# Designing a minibinder against a DUF4440 domain-containing protein

The target is a DUF4440 domain-containing protein from Alphaproteobacteria.

Target sequence: MVSRRDALLGAGFALAAAGPAMGRGVGAPPVKPEHAKFAAEIAAAQGRLDAFMTAFNARDLPAFEATFNFPHVRFASGTVTIINPGYHKPEMFGSGALTEWDHSAWERREVIHAGADKVHIDTRFSRYRKDGSVIGGFDSIYIVTRQDGRWGIQGRSSFAP

Starting minibinder: QEMSAEELARQRRQVDRSLNLLLDMLAQSGGGAERDSILEQIEDMIDASPQFADEIRRRLREQ

Structure prediction before any mutation:
């Protein structure tokens, strides 16, 4: 833990903490001055995106779903999907849009809006094949909320199939 | 593995929010494939939340 422990007092520490992005891509960027009032909320929301990517890449569906607040809404591929606990099944890996998928990585994670109980993050991630070639890059908006004292990803509008 | 009573209560509230939505959707469904899809989601939730499975089943029976 390089923490000097947390020292997440400034945007620089948040960026430093995100340095080792092997397998997950870029980390949380520094908090912009206009969002400084909600720096702690932003750090919590960005931590959910870290956990989301780590769990999905590990194919650990319980850990993946633990990053969500439910019910979760995903808009993608012309469809609105309401996701509840147990929605994700192991059979999804290696099929459909994930047929050639090996891992994903964040390319962009910029906060658009932040408040006491909700953070909107402009994201992009790439999907990679096992040989490291890119399947595609996909923009999304992630909506992270605090419910009952717990931050979780409550919704996404995604260009990823 | 073992979670605190506080964490268990938080997880119960998350499950309750999803179950309330699914039961409302079930009550509004016209039957057929839509109803079957909603029931499948409730079964998925039971399988993913074994610690709450009996409560979920009870609430479903009360519908």
């Amino acid at each position: 833990m390089v923490s000097r422990r947390d020292a997440l007092l400034g945007a620089g520490f948040a960026l430093a903490a995100a340095g080792p992005a092997m397998g997950r891509g870029v980390g949380a960027p520094p908090v912009k001055p206009e969002h400084a009032k909600f720096a702690a909320e932003i750090a919590a929301a960005q931590g959910r995106l870290d956990a989301f990517m780590t769990a999905f890449n590990a194919r650990d569906l319980p850990a993946f779903e633990a990053t969500f607040n439910f019910p979760h809404v995903r808009f993608a591929s012309g469809t609105v999907t309401i996701i509840n606990p147990g929605y994700h099944k192991p059979e999804m890996f290696g099929s459909g849009a994930l047929t050639e998928w090996d891992h994903s990585a964040w390319e962009r994670r910029e906060v658009i809006h932040a408040g006491a109980d909700k953070v909107h993050i402009d994201t992009r991630f790439s999907r990679y094949r096992k040989d490291g070639s890119v399947i595609g890059g996909f923009d999304s908006i992630y909506i992270v909320t605090r419910q009952d004292g717990r931050w979780g990803i409550q919704g996404r509008s995604s260009f990823a199939p | 593995q073992e979670m605190s009573a506080e964490e268990l209560a938080r997880q119960r509230r998350q499950v309750d929010r999803s179950l309330n939505l699914l039961l409302d959707m079930l009550a509004q469904s016209g039957g057929g494939a839509e109803r079957d899809s909603i029931l499948e989601q409730i079964e998925d939730m039971i399988d993913a939340s074994p610690q709450f499975a009996d409560e979920i089943r009870r609430r479903l029976r009360e519908q």

Every structure here is computed rather than measured, as is every verdict on whether binding rises, falls or holds steady.

## Lysine in place of Arg13

Q: Arg13, on the binder's first helix, forms a salt bridge with target Asp148. Does lysine improve the predicted fit?

A: No, predicted binding is about the same, so Arg13 stays. Lysine rests against Asp148 without the salt bridge, suggesting that the bridge adds little.

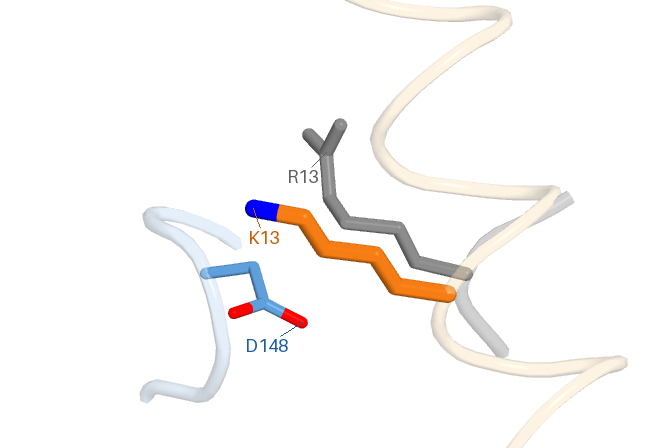
Lysine in place of Arg13 beside Asp148, with the old side chain gray, the new one orange and the target blue. In every panel, a dashed line is a polar contact in that particular model; a bond that most other predictions lack is treated as absent in the text.

## Phenylalanine in place of Leu22, lysine in place of Gln41, asparagine in place of Ala48

Q: Binder Leu22 packs against target Asn84. On the binder's second helix, Gln41 hydrogen-bonds to Asn84 and Ala48 grazes target Pro85 and Gly86. Are these substitutions likely to reinforce the interaction?

A: No, they likely undermine it and are dropped. The model cannot place this binder reliably. Disturbing two partners of Asn84 may be responsible.

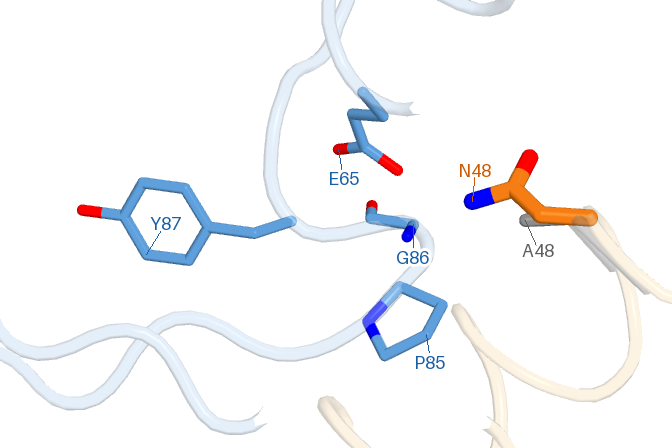
Asparagine in place of Ala48, overlaid on the earlier pose near target Glu65, Pro85, Gly86 and Tyr87.

## Aspartate in place of Arg17, proline in place of Asp44

Q: Binder Arg17 and Asp44 form salt bridges with target Asp148 and Lys89, respectively. Would this variant be expected to lose its grip?

A: Yes, its predicted grip loosens, with no dependable pose, and it is set aside. Aspartate could repel Asp148, while proline could distort the second helix.

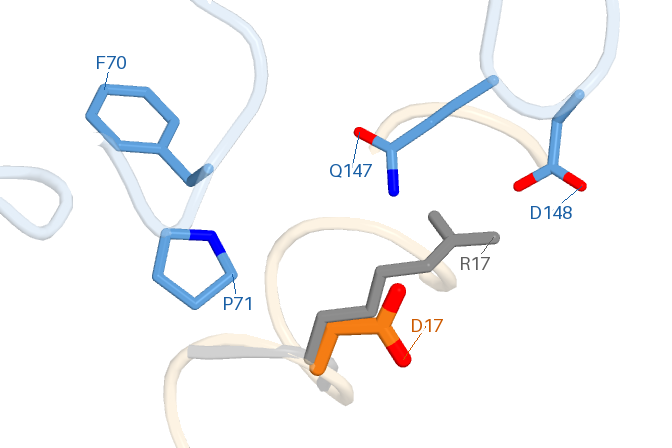
Aspartate in place of Arg17, overlaid on the earlier pose near target Phe70, Pro71, Gln147 and Asp148.

## Methionine in place of Arg13, glutamate in place of Met45, valine in place of Ala48

Q: Binder Arg13 pairs with target Asp148, while Met45 lies against target Pro85 and Ala48 brushes it. Do these substitutions improve modelled complementarity?

A: No, predicted binding worsens and the pose becomes uncertain, so none is kept. A charged glutamate may suit the nonpolar proline ring poorly, though its effect is not isolated.

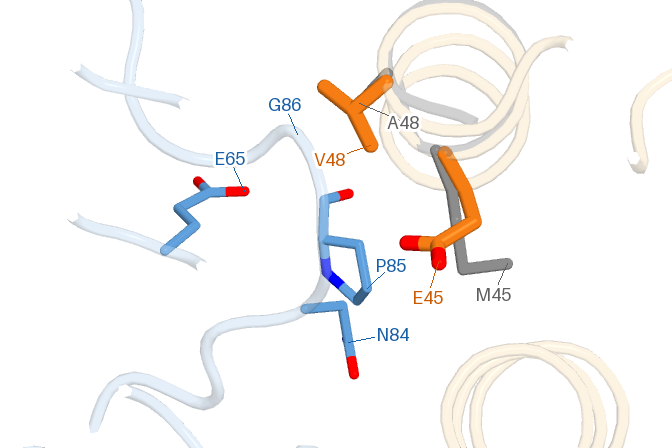
Glutamate in place of Met45 and valine in place of Ala48, overlaid on the earlier pose near target Glu65, Asn84, Pro85 and Gly86.

## Glycine in place of Arg13

Q: Is the interaction likely to be reinforced by removing the binder's Arg13 side chain, which pairs with target Asp148?

A: Yes, it is likely reinforced, and this becomes the working design. Glycine hardly reaches Asp148, so the salt bridge again looks dispensable. The contacts do not explain the gain, especially as glycine usually destabilizes helices.

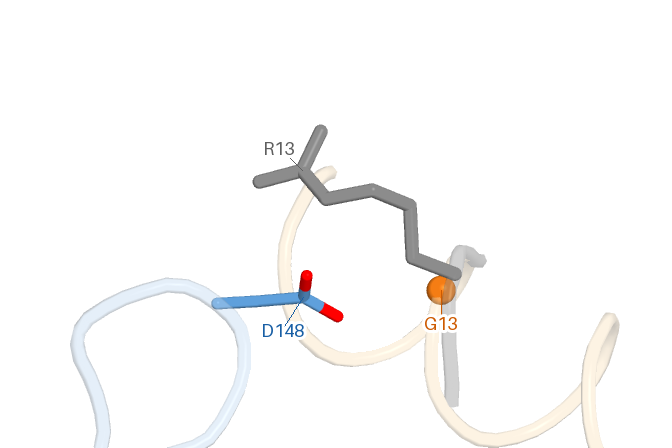
Glycine in place of Arg13 beside target Asp148.

## Leucine in place of Gln14

Q: Binder Gln14 hydrogen-bonds to target Asn69 and the backbone of Phe70. Would a leucine variant be expected to lose its grip?

A: Yes, its predicted grip loosens sharply, and Gln14 stays. No reliable pose emerges. Leucine is similar in size, but its side chain cannot hydrogen-bond, which probably leaves this target loop without an anchor.

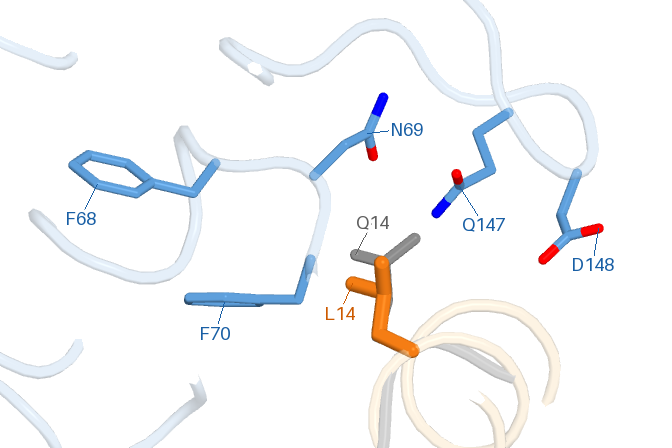
Leucine in place of Gln14, overlaid on the earlier pose near target Phe68, Asn69 and Phe70.

## Phenylalanine in place of Glu7, asparagine in place of Arg17

Q: Binder Glu7 has no steady target contact, while Arg17 lies against target Gln147 and pairs with Asp148. Does this candidate improve the predicted fit?

A: No, predicted binding is essentially unchanged, and the working design stands. Phenylalanine finds no lasting partner, and asparagine only skims target Phe70, Pro71 and Gln147. This salt bridge to Asp148 also seems expendable.

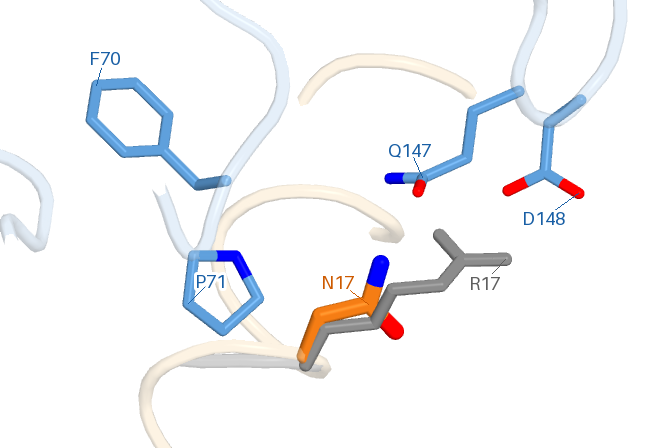
Asparagine in place of Arg17 near target Phe70, Pro71, Gln147 and Asp148.

## Isoleucine in place of Arg10

Q: Binder Arg10 lies against target Arg150, another positive side chain. Is isoleucine likely to reinforce the interaction?

A: Yes, the predicted gain is large, and Ile10 joins the working design. It still packs against Arg150, and binder Gln41 regains its hydrogen bond to target Asn84. Isoleucine probably helps by preserving the contact while removing the repulsion.

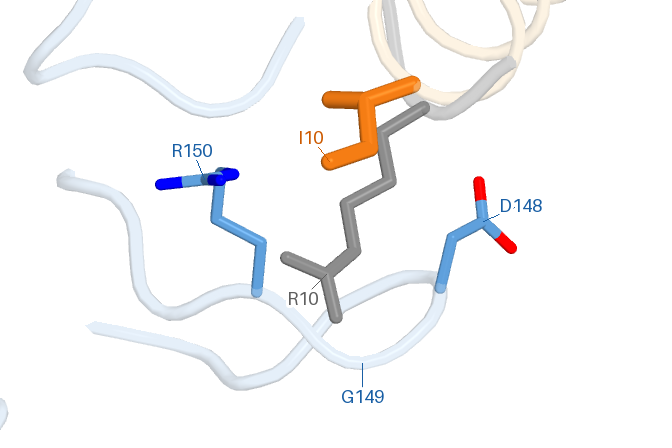
Isoleucine in place of Arg10 near target Asp148, Gly149 and Arg150.

## Glutamine in place of Met25, threonine in place of Ser49

Q: Binder Met25 makes no consistent contact, and Ser49, in a loop, grazes target Pro85. Would this variant be expected to lose its grip?

A: No, its predicted grip tightens, and both substitutions carry forward. Gln25 brushes target Ile82, and Thr49 remains at the fringe of Pro85. Such light contacts do not explain the improvement.

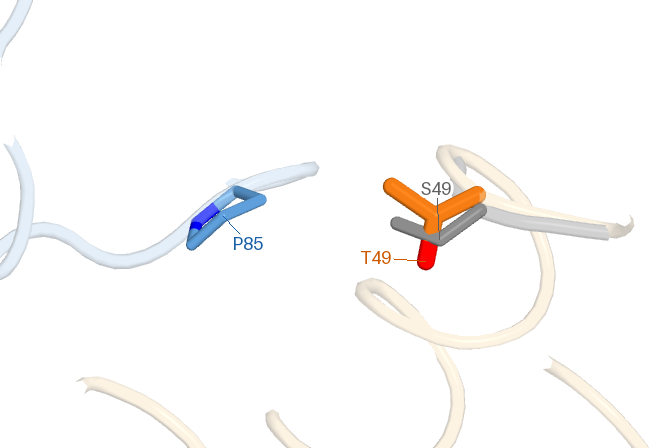
Threonine in place of Ser49 beside target Pro85.

## Glutamate in place of Leu21, isoleucine in place of Met45

Q: Binder Leu21 sits against target Pro71 and Ile82, and Met45 against Pro85. Do these substitutions improve modelled complementarity?

A: No, predicted binding worsens greatly, and both are discarded. Ile45 still meets Pro85, but Glu21 loses steady contact. Binder Leu22 and Asp44 also stop packing against target Asn84 and Lys89, respectively. Putting a charge on the hydrophobic patch is the likelier culprit.

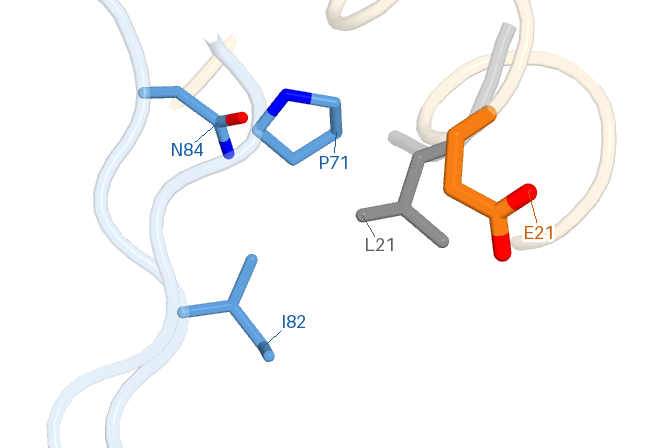
Glutamate in place of Leu21 near target Pro71, Ile82 and Asn84.

## Tyrosine in place of Gln14, methionines in place of Leu21 and Ala48

Q: In the working design, Gln14 hydrogen-bonds to target Asn69, Gln147 and the Phe70 backbone. Binder Leu21 covers target Pro71 and Ile82, and Ala48 skims Pro85 and Gly86. Is this candidate likely to reinforce the interaction?

A: No, it likely undermines it badly and is not kept. Met21 retains leucine's partners, and Met48 packs against Pro85 and Gly86. Tyr14 bonds to Asn69 and the target's Phe68 backbone, but loses the bonds to Gln147 and Phe70. The exact bonding pattern may matter, though three residues change together.

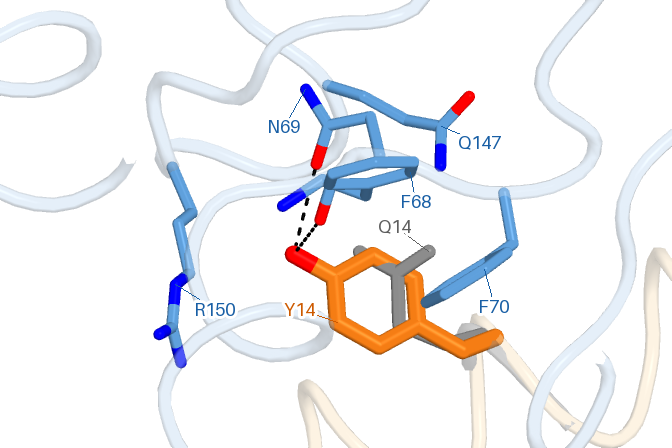
Tyrosine in place of Gln14 near target Phe68, Asn69, Phe70 and Gln147.

## Proline in place of Ala5, threonine in place of Gln11, glutamate in place of Gln51

Q: None of these three binder residues touches the target consistently. Would the variant be expected to lose its grip?

A: No, its predicted grip tightens, making it the working design. Pro5 has no steady contact, Thr11 grazes target Arg4 and Leu8, and Glu51 grazes Arg4. Binder Glu7 now forms a salt bridge with target Arg5 and packs against Leu9, although Asp44 stops packing against target Lys89. Closer engagement of the target's N-terminal helix may explain the gain, but no single substitution can take the credit.

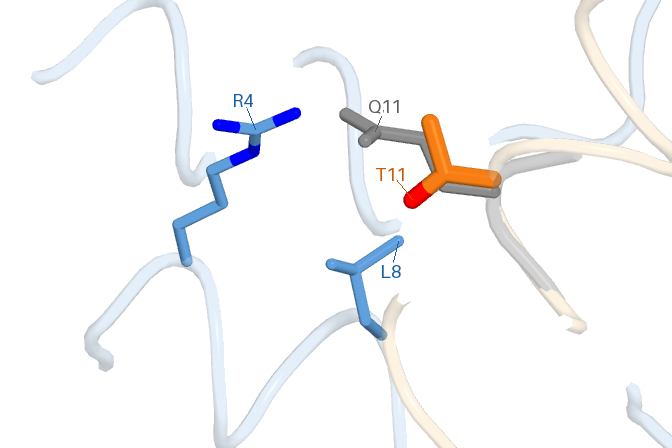
Threonine in place of Gln11 near target Arg4 and Leu8, with the old binder overlaid on the new pose.

## Arginine in place of Ser4, valine in place of Gln14

Q: Binder Ser4 brushes target Arg5, while Gln14 bonds to target Asn69 and the Phe70 backbone. Does this pair improve the predicted fit?

A: No, predicted binding falls steeply, and the pair is dropped. The new arginine finds no steady partner, and valine touches Phe70 without hydrogen bonds. Binder Ala48 settles against target Pro85, but Glu7 loses target Arg5 and Gln41 loses its bond to target Asn84. The missing glutamine is again a plausible cause.

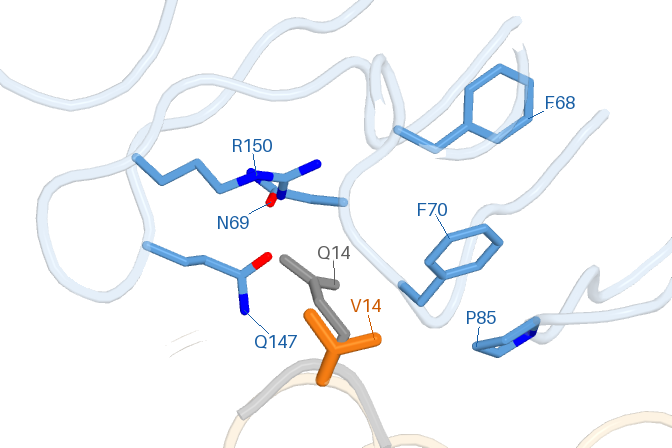
Valine in place of Gln14 near target Phe68, Asn69 and Phe70.

## Aspartate in place of Gln14

Q: Is the interaction likely to be reinforced by aspartate where binder Gln14 bonds to target Asn69 and Phe70?

A: No, it is likely much weakened, so glutamine remains. Aspartate touches Phe70 and gains a salt bridge with target Arg150, but the pose shifts and binder Glu7 leaves target Arg5 and Leu9. Shorter than glutamine and unable to donate a side-chain hydrogen bond, aspartate apparently cannot hold the loop in the same way.

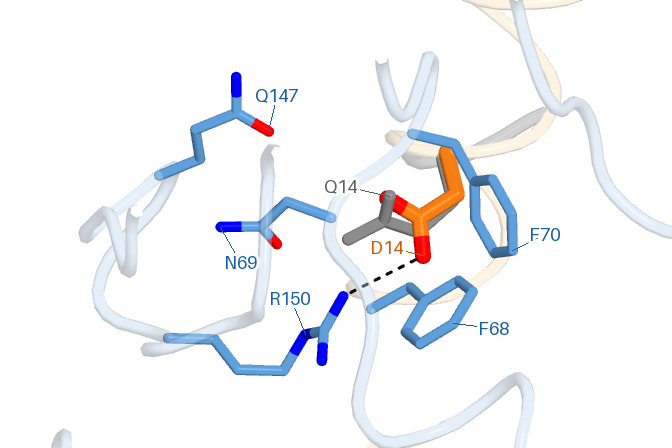
Aspartate in place of Gln14 near target Asn69, Phe70 and Arg150.

## Tyrosine in place of Leu22

Q: Binder Leu22 rests against target Asn84. Would a tyrosine variant be expected to lose its grip?

A: Yes, its predicted grip loosens markedly, and Leu22 stays. Tyrosine adds a hydrogen bond to Asn84, and binder Asp44 packs against target Lys89 again. However, binder Glu7 and Ile10 both lose target Leu9, and Ile10 also loses Leu8. The larger ring may nudge the helix away from those distant contacts.

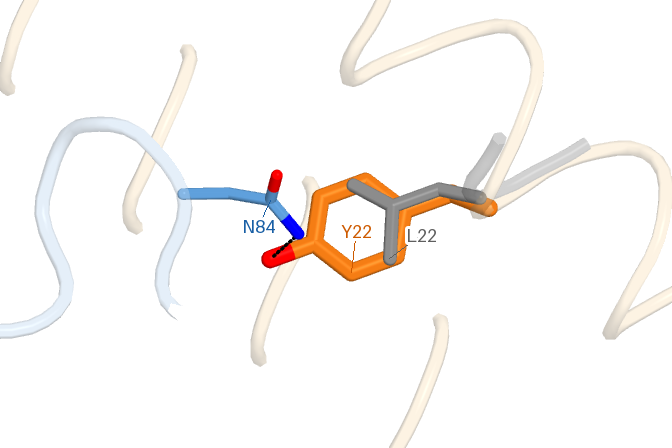
Tyrosine in place of Leu22 beside target Asn84.

## Arginine in place of Glu6, phenylalanine in place of Gln14

Q: Binder Glu6 lies against target Leu9, and Gln14 bonds to target Asn69 and Phe70. Do these substitutions improve modelled complementarity?

A: No, predicted binding is far worse, with no trustworthy pose, and neither is kept. Phenylalanine cannot supply glutamine's hydrogen bonds, and the added arginine may be unwelcome near the target's arginine-rich N-terminus.

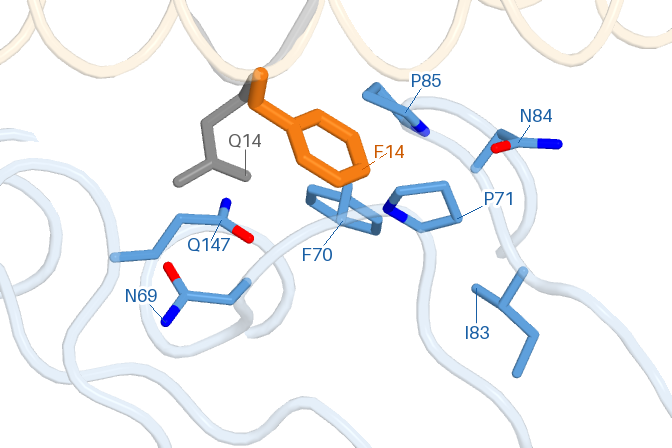
Phenylalanine in place of Gln14, overlaid on the earlier pose near target Asn69, Phe70, Pro71 and Gln147.

## Threonine in place of Leu22

Q: Is the interaction likely to be reinforced by threonine where binder Leu22 packs against target Asn84?

A: No, it is likely undermined, and leucine is retained. Threonine scarcely reaches Asn84. Binder Met45 picks up that contact, but Glu7 loses target Arg5 and Leu9. With both larger and smaller residues faring worse, leucine's size may help seat the helix.

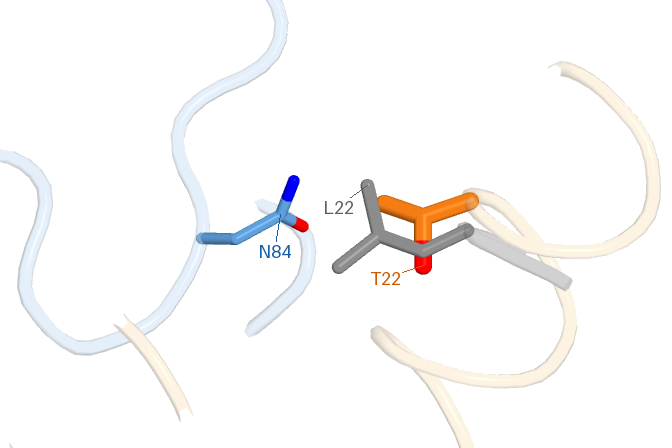
Threonine in place of Leu22 beside target Asn84.

## The final design

The best design overall carries Pro5, Ile10, Thr11, Gly13, Gln25, Thr49 and Glu51. It is predicted to bind far better than the starting minibinder, with a confidently modelled interface.

Final sequence: QEMSPEELAITRGQVDRSLNLLLDQLAQSGGGAERDSILEQIEDMIDATPEFADEIRRRLREQ

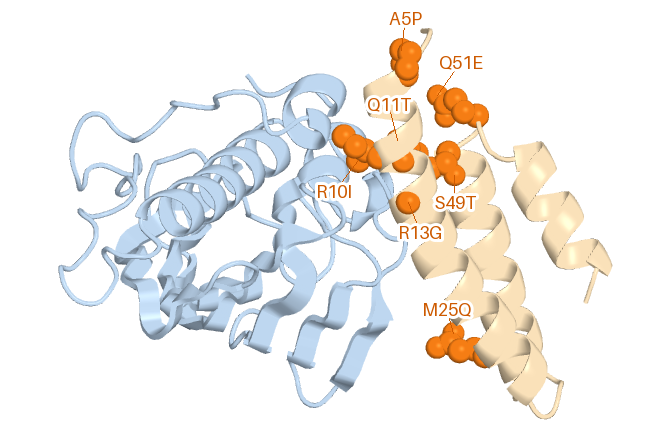
The final complex, with the target pale blue, the binder pale orange and the side chains that differ from the start as orange spheres.

## What this target wants from a binder

Above all, the predictions favor glutamine at binder position 14, hydrogen-bonded to target Asn69 and the Phe70 backbone. Every candidate that replaces it fares far worse. At position 10, they favor a nonpolar residue such as isoleucine against target Leu8, Leu9 and Arg150. Nearby, binder Glu6 and Glu7 lie against Leu9, and Glu7 pairs with target Arg5.

Further along, the modelled interface uses hydrophobic Leu21 on target Pro71 and Ile82, and medium-sized Leu22 on Asn84. Polar Ser18 and Gln41 hydrogen-bond to that same asparagine. On the second helix, nonpolar Met45 covers target Pro85 and acidic Asp44 pairs with Lys89, though neither is tested alone. Salt bridges to target Asp148 appear optional, and glycine does better than arginine at binder position 13.

The predictions argue against a positive charge beside target Arg150, a bulky or small polar residue at binder position 22, and probably a charge at position 21. They also warn against trading an established set of contacts for one new hydrogen bond or salt bridge.